The starting nanobody covered a largely hydrophobic patch on its target, a SnoaL-like domain-containing protein from Pseudomonadota. Leucines and tyrosines lay beneath its loops, alongside a histidine and several charged side chains. None of the binders here was made or tested, so all structures and binding effects are predictions.

Target sequence: MGAEKMNRAAAECFVAAWCANWCRVDIEAVVAHLADNAEMRSPLALKLTDSPIVTGAENIRAYWQRAYGHVESADLKILNWSWDDTIARLTVWWQLDDTRASEFMDFDDAGRVVRSEAFYGK

Starting nanobody: ELQLVESGGGLVQAGGSLTVSCAASGFTFDNVFSHWSRQAPGKERELVATINPIDITFYADTVKGRFTISRDNAKNTLYLQMNSLKPEDTAMYYCARQIDPGSDYYYWGQGTQVTVSG

Co-folded model of the target and the binder:
């Protein structure tokens, strides 16, 4: 299996795919980018599961189905993004209707997301 | 006991606006998924709008850009502002909360009728 380390060009492609997948609310397509042991931190997770951190791709899938499985589509826009090659970190500013947020994602050497955190700024 | 009471429905001209509201008791809207659904005669109930516990909103494609869901936690009230109304929006409108997304439990109120003429 040929896994490739993320670089800036791959990060740009990832951002486009991530946006398209969330606009369709294609949870399986988003989960496909996760490492098996990925960790996700979100204030919504705290409200839904009593922990702000969800660990493991299968648990993240279940959480996203609970949080967004009723949603037909989303008007998600990428406002900006940046990539730090040294630590393999993507930071994204995005907007969903009137909500603006930022999110960082860390990638492993196989190009999968191992950690993410959403920040809604309220 | 849990109660949901919808109000604010009525007759409105096509192109007009209307706000419906839903007052809750027995729980607070600020820690649950809250929904507006509608059912027109002879049609299945349709999920229209959702607001989650961190104020992220979602809309059915048929109402995007025209309808706005909101929540007033101080009044424990859920709102649906409906703009640019069309005859196709004619329906009984229901608010609901989602207790357990895995089992799809909802508490529905009595509904409020919205009729769009013209």

Numbering runs sequentially along each chain and follows no antibody scheme. Every replacement was in the binder.

## Trial 1: Asp55Gly, Gln98Lys, Pro101Leu

Asp55 in CDR2 formed a salt bridge with target Lys122, while in CDR3 Gln98 grazed target His70 and Pro101 rested on target Arg66. The predicted affinity conferred by these replacements trailed that of the running best, still the starting design. No reliable pose emerged, so blaming the removed acid would be a guess.

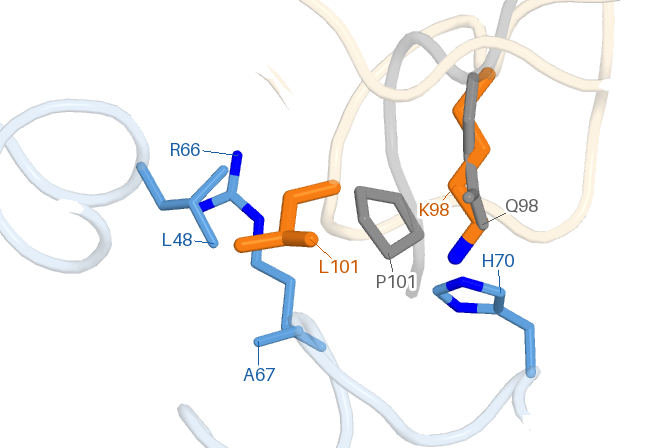
Pro101Leu and Gln98Lys on the earlier pose near target Leu48, Arg66, Ala67 and His70, with old side chains gray, new ones orange and target residues blue. Each close-up shows one of several predicted models, with close polar atoms joined by dashes; the discussion ignores those that don't recur across predictions.

## Trial 2: Pro53Trp, Ile54Tyr, Pro101Trp

In CDR2, Pro53 touched target Leu44 and Lys47, and Ile54 touched target Pro43, Leu44 and Tyr120. Pro101 met target Arg66. For this variant, predicted affinity fell relative to the running best. It could not be placed confidently, perhaps because three large rings did not fit.

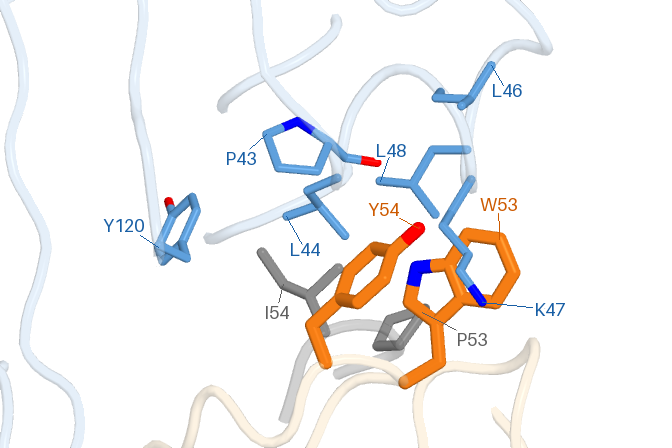
Ile54Tyr and Pro53Trp on the earlier pose near target Pro43, Leu44, Lys47 and Tyr120.

## Trial 3: Asn31Asp

Asn31 in CDR1 had no consistent partner. In the Asn31Asp variant, modelled recognition of the target was essentially intact. Asp31 found no partner either, and binder Phe33 and His35 lost contact with target His70 at little apparent cost. The replacement was not kept.

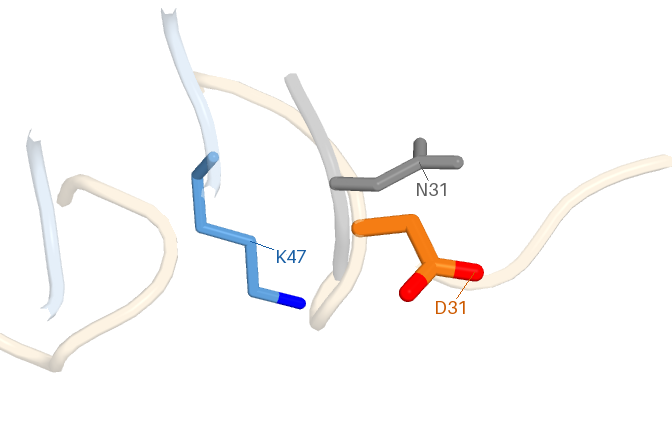
Asn31Asp with target Lys47.

## Trial 4: Asn31Asp, Pro101Leu, Tyr105Asp

Of the old residues, only Pro101 had a steady contact, with target Arg66. This combination tended to leave predicted binding alone and was set aside. Leu101 lay against target Lys47 and Leu48, Asp31 brushed that lysine, and Asp105 in CDR3 stayed free. One contact had probably been traded for others of similar worth.

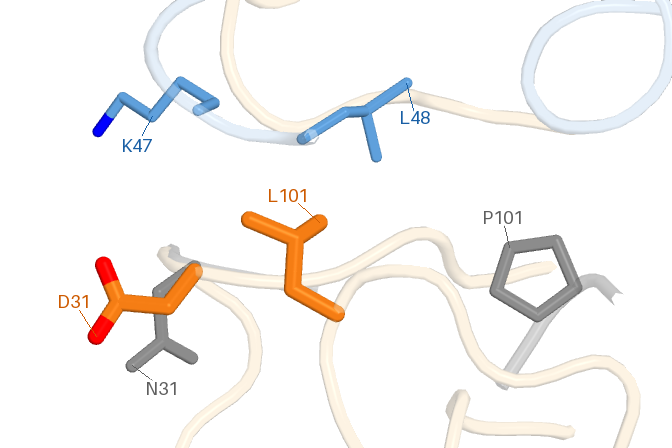
Pro101Leu and Asn31Asp near target Lys47 and Leu48, with the old binder overlaid on the new pose.

## Trial 5: Ser34Met

Ser34 in CDR1 made no lasting target contact. Scoring placed Ser34Met above the running best in predicted binding, and it was carried forward. Met34 made no lasting contact either, and binder His35 came off target His70. The contacts did not explain the gain, though methionine may have supported the loop from within.

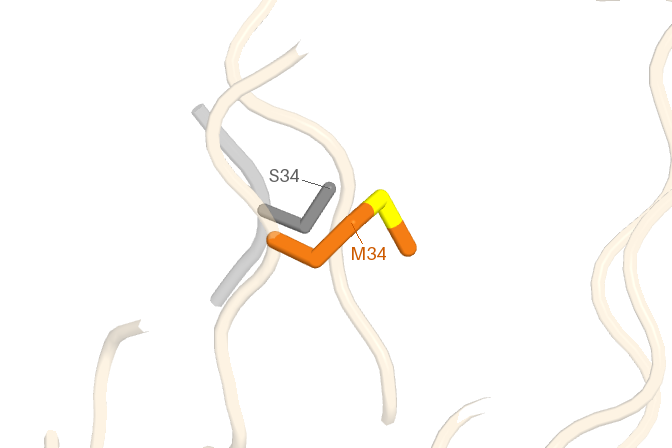
Ser34Met, with no target residue close enough to draw.

## Trial 6: Phe29Asp, Asn31Asp, Gln98Glu

Phe29 in CDR1 had no steady partner, Asn31 now skimmed target Lys47, and Gln98 skimmed target His70. The predicted affinity conferred by the three acids far exceeded that of the running best, and all were kept.

In a shifted pose, Asp31 made a backbone hydrogen bond to target Arg66. Glu98 formed a salt bridge with that arginine and both packed against and hydrogen-bonded to target His70, while Asp29 stayed free. Binder Phe33 left target Leu48 for Tyr68 and Val71, and binder Asn52 bonded to the backbone of target Ala67. This reseating plausibly drove the gain, but no single replacement could be credited.

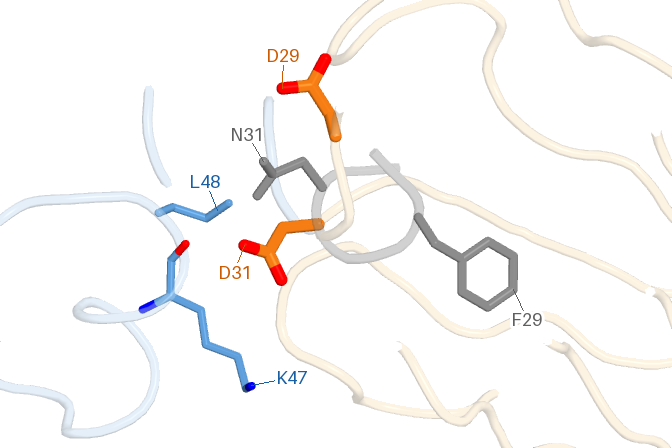
Asn31Asp and Phe29Asp with target Lys47 and Leu48, the old binder overlaid on the new pose.

## Trial 7: Asp55Glu, Ile56Glu, Asp104Glu

Asp55 now formed a salt bridge with target Lys47, Ile56 lay on target Leu44 and Tyr68, and Asp104 in CDR3 grazed target His70. Per the model, binding moved sharply downward from the running best. The pose shifted, leaving Glu55 and Glu104 without steady partners and Glu56 just reaching target Arg24. A charge was probably ill suited to the greasy site that isoleucine had filled.

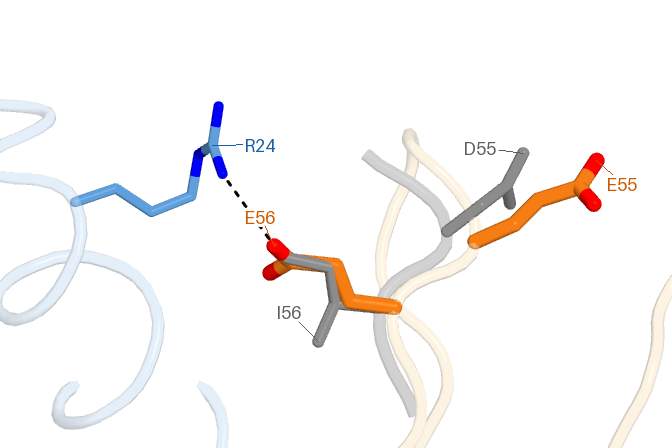
Ile56Glu and Asp55Glu with target Arg24, the old binder overlaid on the new pose.

## Trial 8: Val32Gly, Pro53Met, Tyr106Trp

Val32 in CDR1 brushed target Arg66, Pro53 sat against target Leu48, Arg66 and Ala67, and Tyr106 in CDR3 hydrogen-bonded to target His70. Scoring put this variant's predicted binding far below the running best. Gly32 and Trp106 held no steady contacts, and Met53 met target Leu44, Lys47 and Leu48 in a shifted pose. Adding glycine while removing proline may have loosened the loops, and tryptophan lacked tyrosine's hydroxyl.

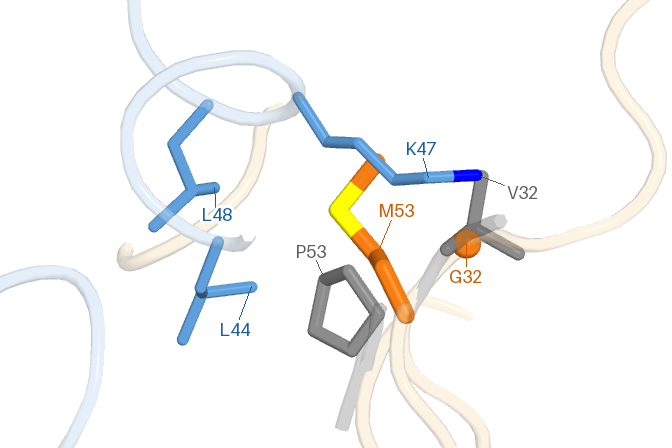
Pro53Met and Val32Gly with target Leu44, Lys47 and Leu48, the old binder overlaid on the new pose.

## Trial 9: Glu98Gln, Gly102Glu, Tyr105Glu

In CDR3, Glu98 engaged target Arg66 and His70, Gly102 lightly touched both, and Tyr105 had no steady partner. For this variant, predicted affinity rose, and it became the running best.

Gln98 still packed against target His70 but gave up the salt bridge and hydrogen bond, so neither was indispensable. Binder Pro101 gained contact with target Arg66, and binder Asp104 bonded to target His70. Neither new glutamate touched the target consistently, so any contribution probably came through loop shape or overall charge.

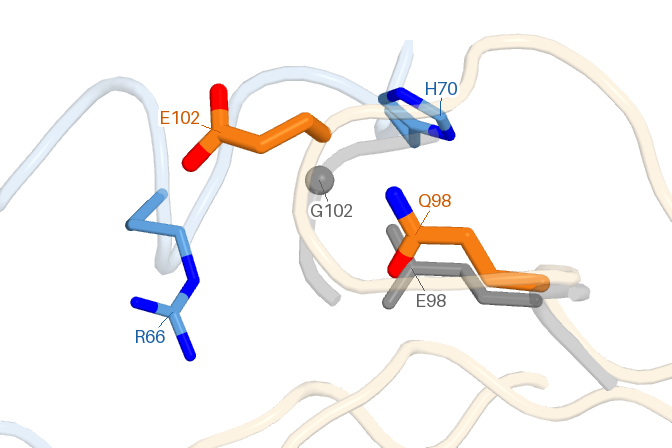
Glu98Gln and Gly102Glu with target Arg66 and His70.

## Trial 10: Phe33Arg

Phe33 in CDR1 nestled against target Ala67, Tyr68 and His70. In the Phe33Arg variant, modelled recognition was much poorer. Arg33 retained only the histidine, which binder Gln98 and Tyr106 both released. This lone replacement suggested that the ring both filled a hydrophobic site and helped CDR3 settle beside it.

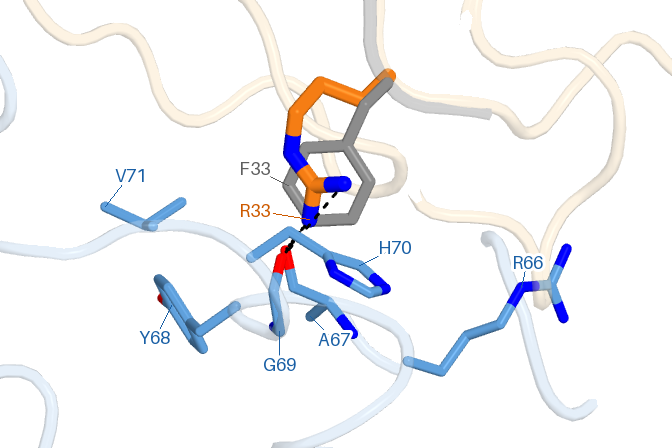
Phe33Arg with target residues Arg66 through Val71.

## Trial 11: Thr57Asn

Consider Thr57Asn in CDR2, where threonine only skirted target Leu96 through Thr99. It tended to leave predicted binding alone and was not adopted. Asn57 packed against and hydrogen-bonded to target Asp98, but binder Tyr59 lost its backbone bond to target Asp97. The two changes probably cancelled.

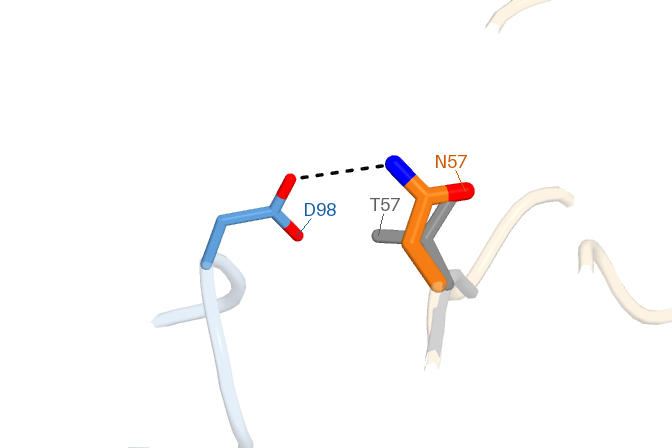
Thr57Asn with target Asp98.

## Trial 12: Asn52Leu, Gln98Glu, Pro101Ser

Asn52 in CDR2 bonded to the backbone of target Ala67, while Gln98 and Pro101 touched target His70 and Arg66 respectively. Per the model, binding moved steeply downward from the running best. Leu52 met target Tyr68, and target Arg66 gained a salt bridge from Glu98 and a backbone bond from Ser101. However, the pose shifted and binder Phe33 lost target Tyr68. Leucine's inability to make asparagine's side-chain hydrogen bonds was a plausible cause.

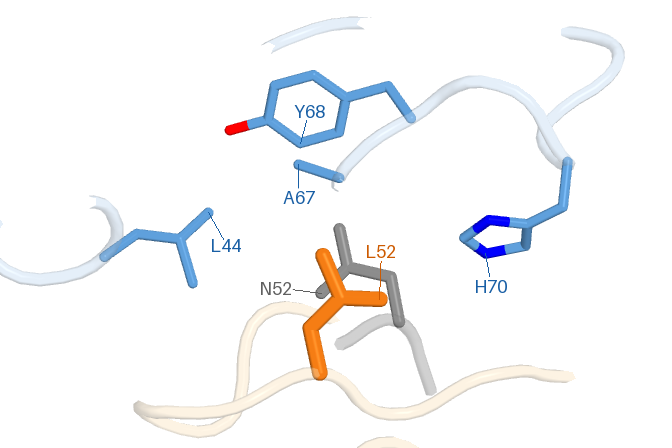
Asn52Leu with target Leu44, Ala67, Tyr68 and His70.

## Trial 13: Asp31Arg, Phe58Asp, Pro101Lys

Asp31 touched target Leu48 and bonded to target Arg66, on which Pro101 rested. Phe58 in CDR2 covered target Tyr68, Val71, Ala74 and Leu96. Scoring placed the variant far below the running best in predicted affinity.

In a shifted pose, Arg31 formed a salt bridge with target Asp50, and both Arg31 and Lys101 made backbone bonds to target Arg66. Asp58 merely grazed target His70 and Val71. The new polar contacts apparently could not repay the lost aromatic packing.

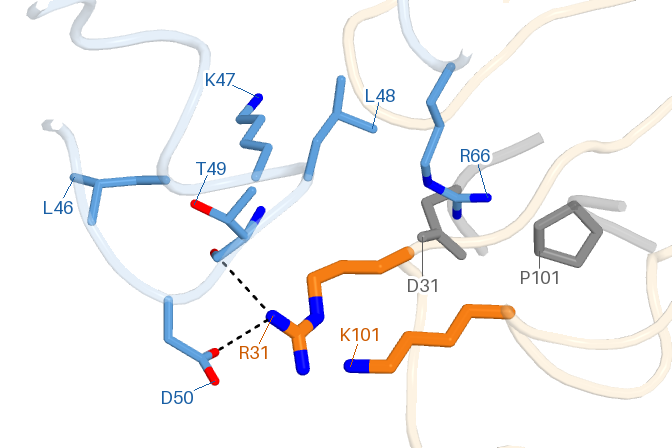
Asp31Arg and Pro101Lys with target Lys47, Thr49, Asp50 and Arg66.

## Trial 14: Phe33Leu, Ile54Ser, Gln98Ser

Ile54 was now surrounded by target Leu44, Lys47, Leu48, Tyr63, Ala67 and Tyr68. Phe33 touched target Ala67, Tyr68 and His70, sharing the histidine with Gln98. The predicted affinity conferred by these smaller side chains trailed far behind the running best. No dependable pose was found, although stripping hydrophobic bulk from the centre was a likely cause.

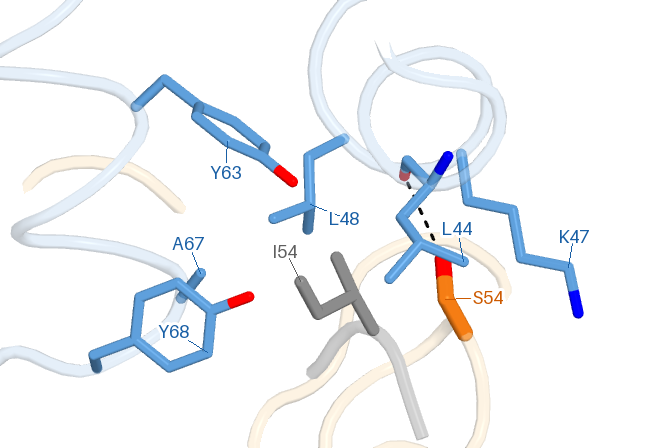
Ile54Ser with target Leu44, Lys47, Leu48, Tyr63, Ala67 and Tyr68.

## Trial 15: Asp29Phe, Phe33Glu, Pro101Leu

Asp29 had no steady partner, Phe33 lay on target Ala67, Tyr68 and His70, and Pro101 met target Arg66. For this variant, predicted affinity fell sharply. Phe29 stayed free, Leu101 touched target Leu48 and Arg66, and Glu33 scarcely reached target His70 and Val71. A new salt bridge from binder Glu102 to target Arg66 did not rescue it. As with Phe33Arg, exchanging the ring for a charge probably hurt.

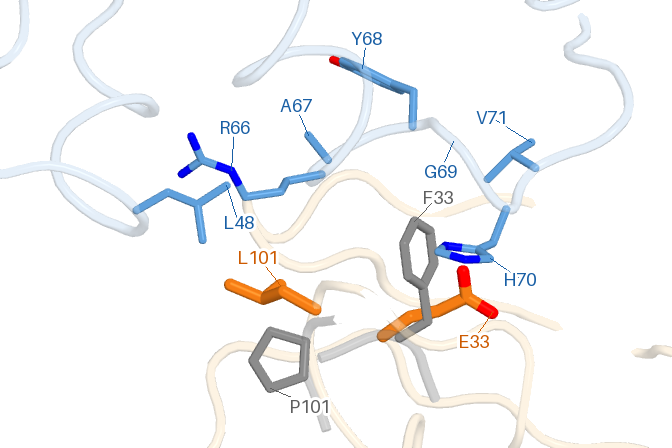
Phe33Glu and Pro101Leu with target Leu48 and Arg66 through Val71.

## Trial 16: Asn52Ile, Ile56Val, Pro101Gln

Asn52 held the backbone of target Ala67, Ile56 touched target Leu44 and Tyr68, and Pro101 touched target Arg66. In this variant, computed recognition was far poorer. The binder slid, putting Ile52 on target Leu44 and Val56 on target Thr99 and Tyr120, while Gln101 made a backbone bond to target Arg66. Several contacts resembled the starting pose, again suggesting that Asn52 helped hold the newer arrangement.

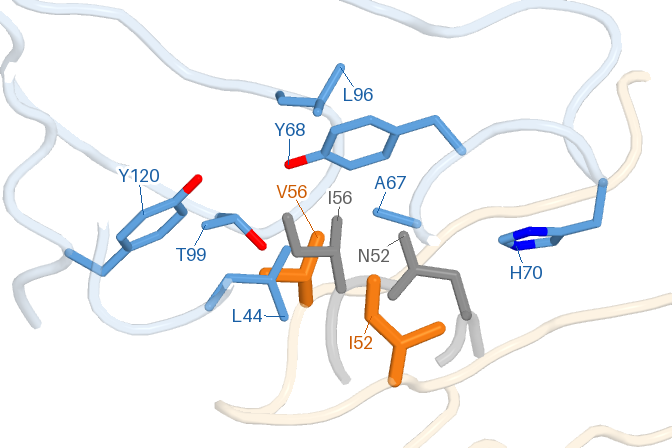
Ile56Val and Asn52Ile with target Leu44, Ala67, Tyr68, Thr99 and Tyr120.

## Trial 17: Ile56Met, Tyr59His, Asp104Thr

Ile56 rested on target Leu44 and Tyr68, Tyr59 in CDR2 hydrogen-bonded to target Asp97 and Asp98, and Asp104 bonded to target His70. Together, the replacements greatly worsened predicted binding. In a shifted pose, Met56 lay on target Thr99 and Tyr120, His59 only brushed target Asp97, and Thr104 had no steady partner. Losing polar anchors in two loops may have let the binder slip.

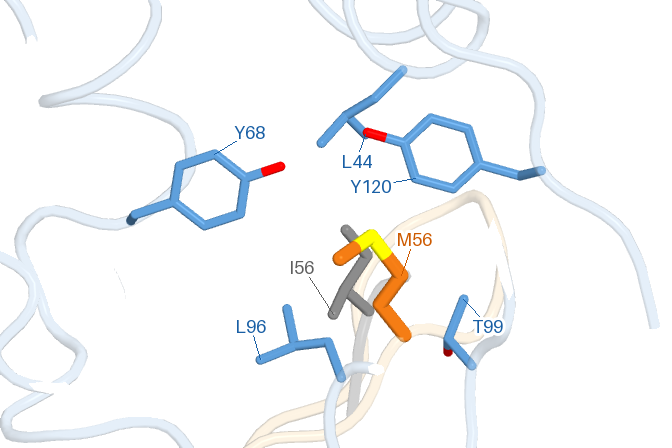
Ile56Met with target Leu44, Tyr68, Leu96, Thr99 and Tyr120.

## Trial 18: Asp31Asn, Ile54Thr, Asp104Thr

Asp31 contacted target Leu48 and Arg66, Ile54 filled the site around target Leu44 and Tyr68, and Asp104 bonded to target His70. Per the model, binding dropped far below the running best. The binder took a different pose, with Asn31 and Thr54 unengaged and Thr104 against target Phe14, His33 and Gly111. Like serine, threonine was probably too small and polar for position 54, though neither was tried alone.

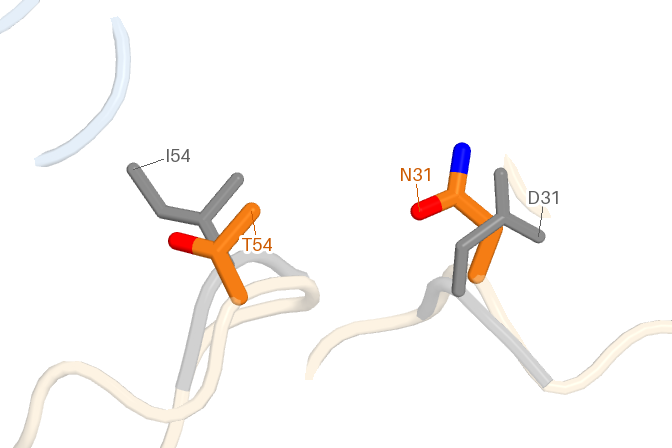
Ile54Thr and Asp31Asn, with the old binder overlaid on the new pose and no target residue close enough to draw.

## Trial 19: Asp55Gly, Gln98Lys, Pro101Tyr

Asp55 paired with target Lys47, Gln98 touched target His70, and Pro101 touched target Arg66. Scoring placed predicted binding far below the running best. Tyr101 spread over target Leu48, Thr49, Tyr63, Arg66 and Ala67, Lys98 bonded to that arginine's backbone, and Gly55 grazed target Thr99. Binder Asp31 lost its contacts, possibly displaced by the tyrosine. As in the first trial, removing an acid and adding a lysine may have suited this locally basic surface poorly.

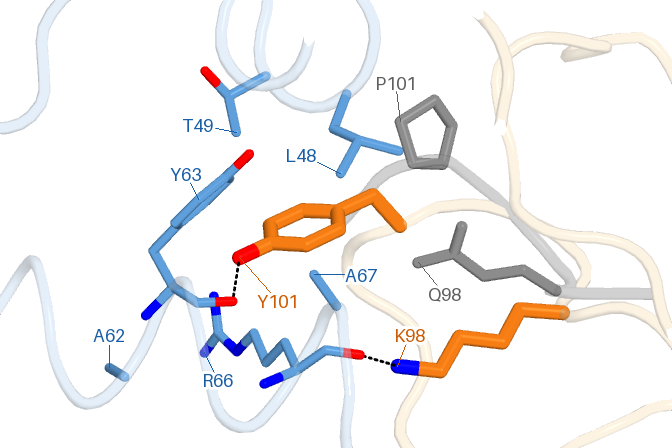
Pro101Tyr and Gln98Lys near target Leu48, Tyr63, Arg66 and Ala67, with the old binder overlaid on the new pose.

## The overall best and what the target favored

The best design came from trial 9 and carried Phe29Asp, Asn31Asp, Ser34Met, Gly102Glu and Tyr105Glu. Its interface was modelled confidently, and its predicted binding was far better than at the start.

Final nanobody: ELQLVESGGGLVQAGGSLTVSCAASGFTDDDVFMHWSRQAPGKERELVATINPIDITFYADTVKGRFTISRDNAKNTLYLQMNSLKPEDTAMYYCARQIDPESDEYYWGQGTQVTVSG

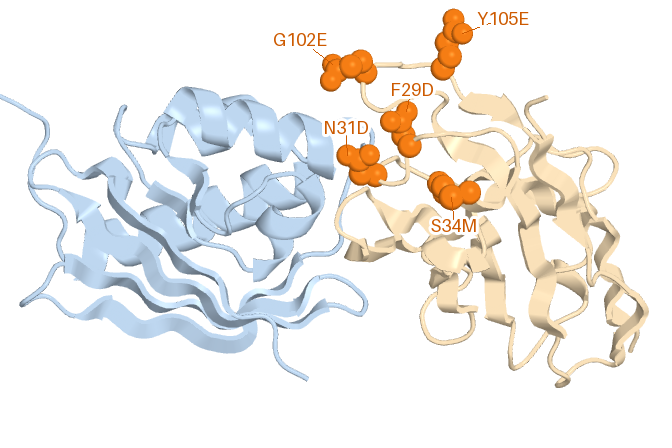
The final complex, with the target pale blue, the binder pale orange and side chains that differ from the start as orange spheres.

The predictions favored a hydrophobic centre, with aromatic rings at binder positions 33 and 58, isoleucines at 54 and 56, and a compact proline at 53. Together these covered target Leu44, Leu48, Ala67, Tyr68 and their neighbours. Only Phe33 was probed alone, so the case for the others rested on combined replacements.

Around that centre, they favored well-placed polar groups: binder Asn52 at the backbone of target Ala67, Asp31 at target Arg66, and Asp55 at target Lys47. Binder Gln98, Asp104 and Tyr106 surrounded target His70, while binder Tyr59 and framework Lys64 met the acidic edge formed by target Asp75, Asp97 and Asp98. Methionine at binder position 34 helped without a steady target contact.

The predictions disfavored charged or small polar residues in the hydrophobic centre, greasy replacements for Asn52, and combinations that added positive charge near target Arg66. Extra contacts at the rim did not make up for disturbing the central packing.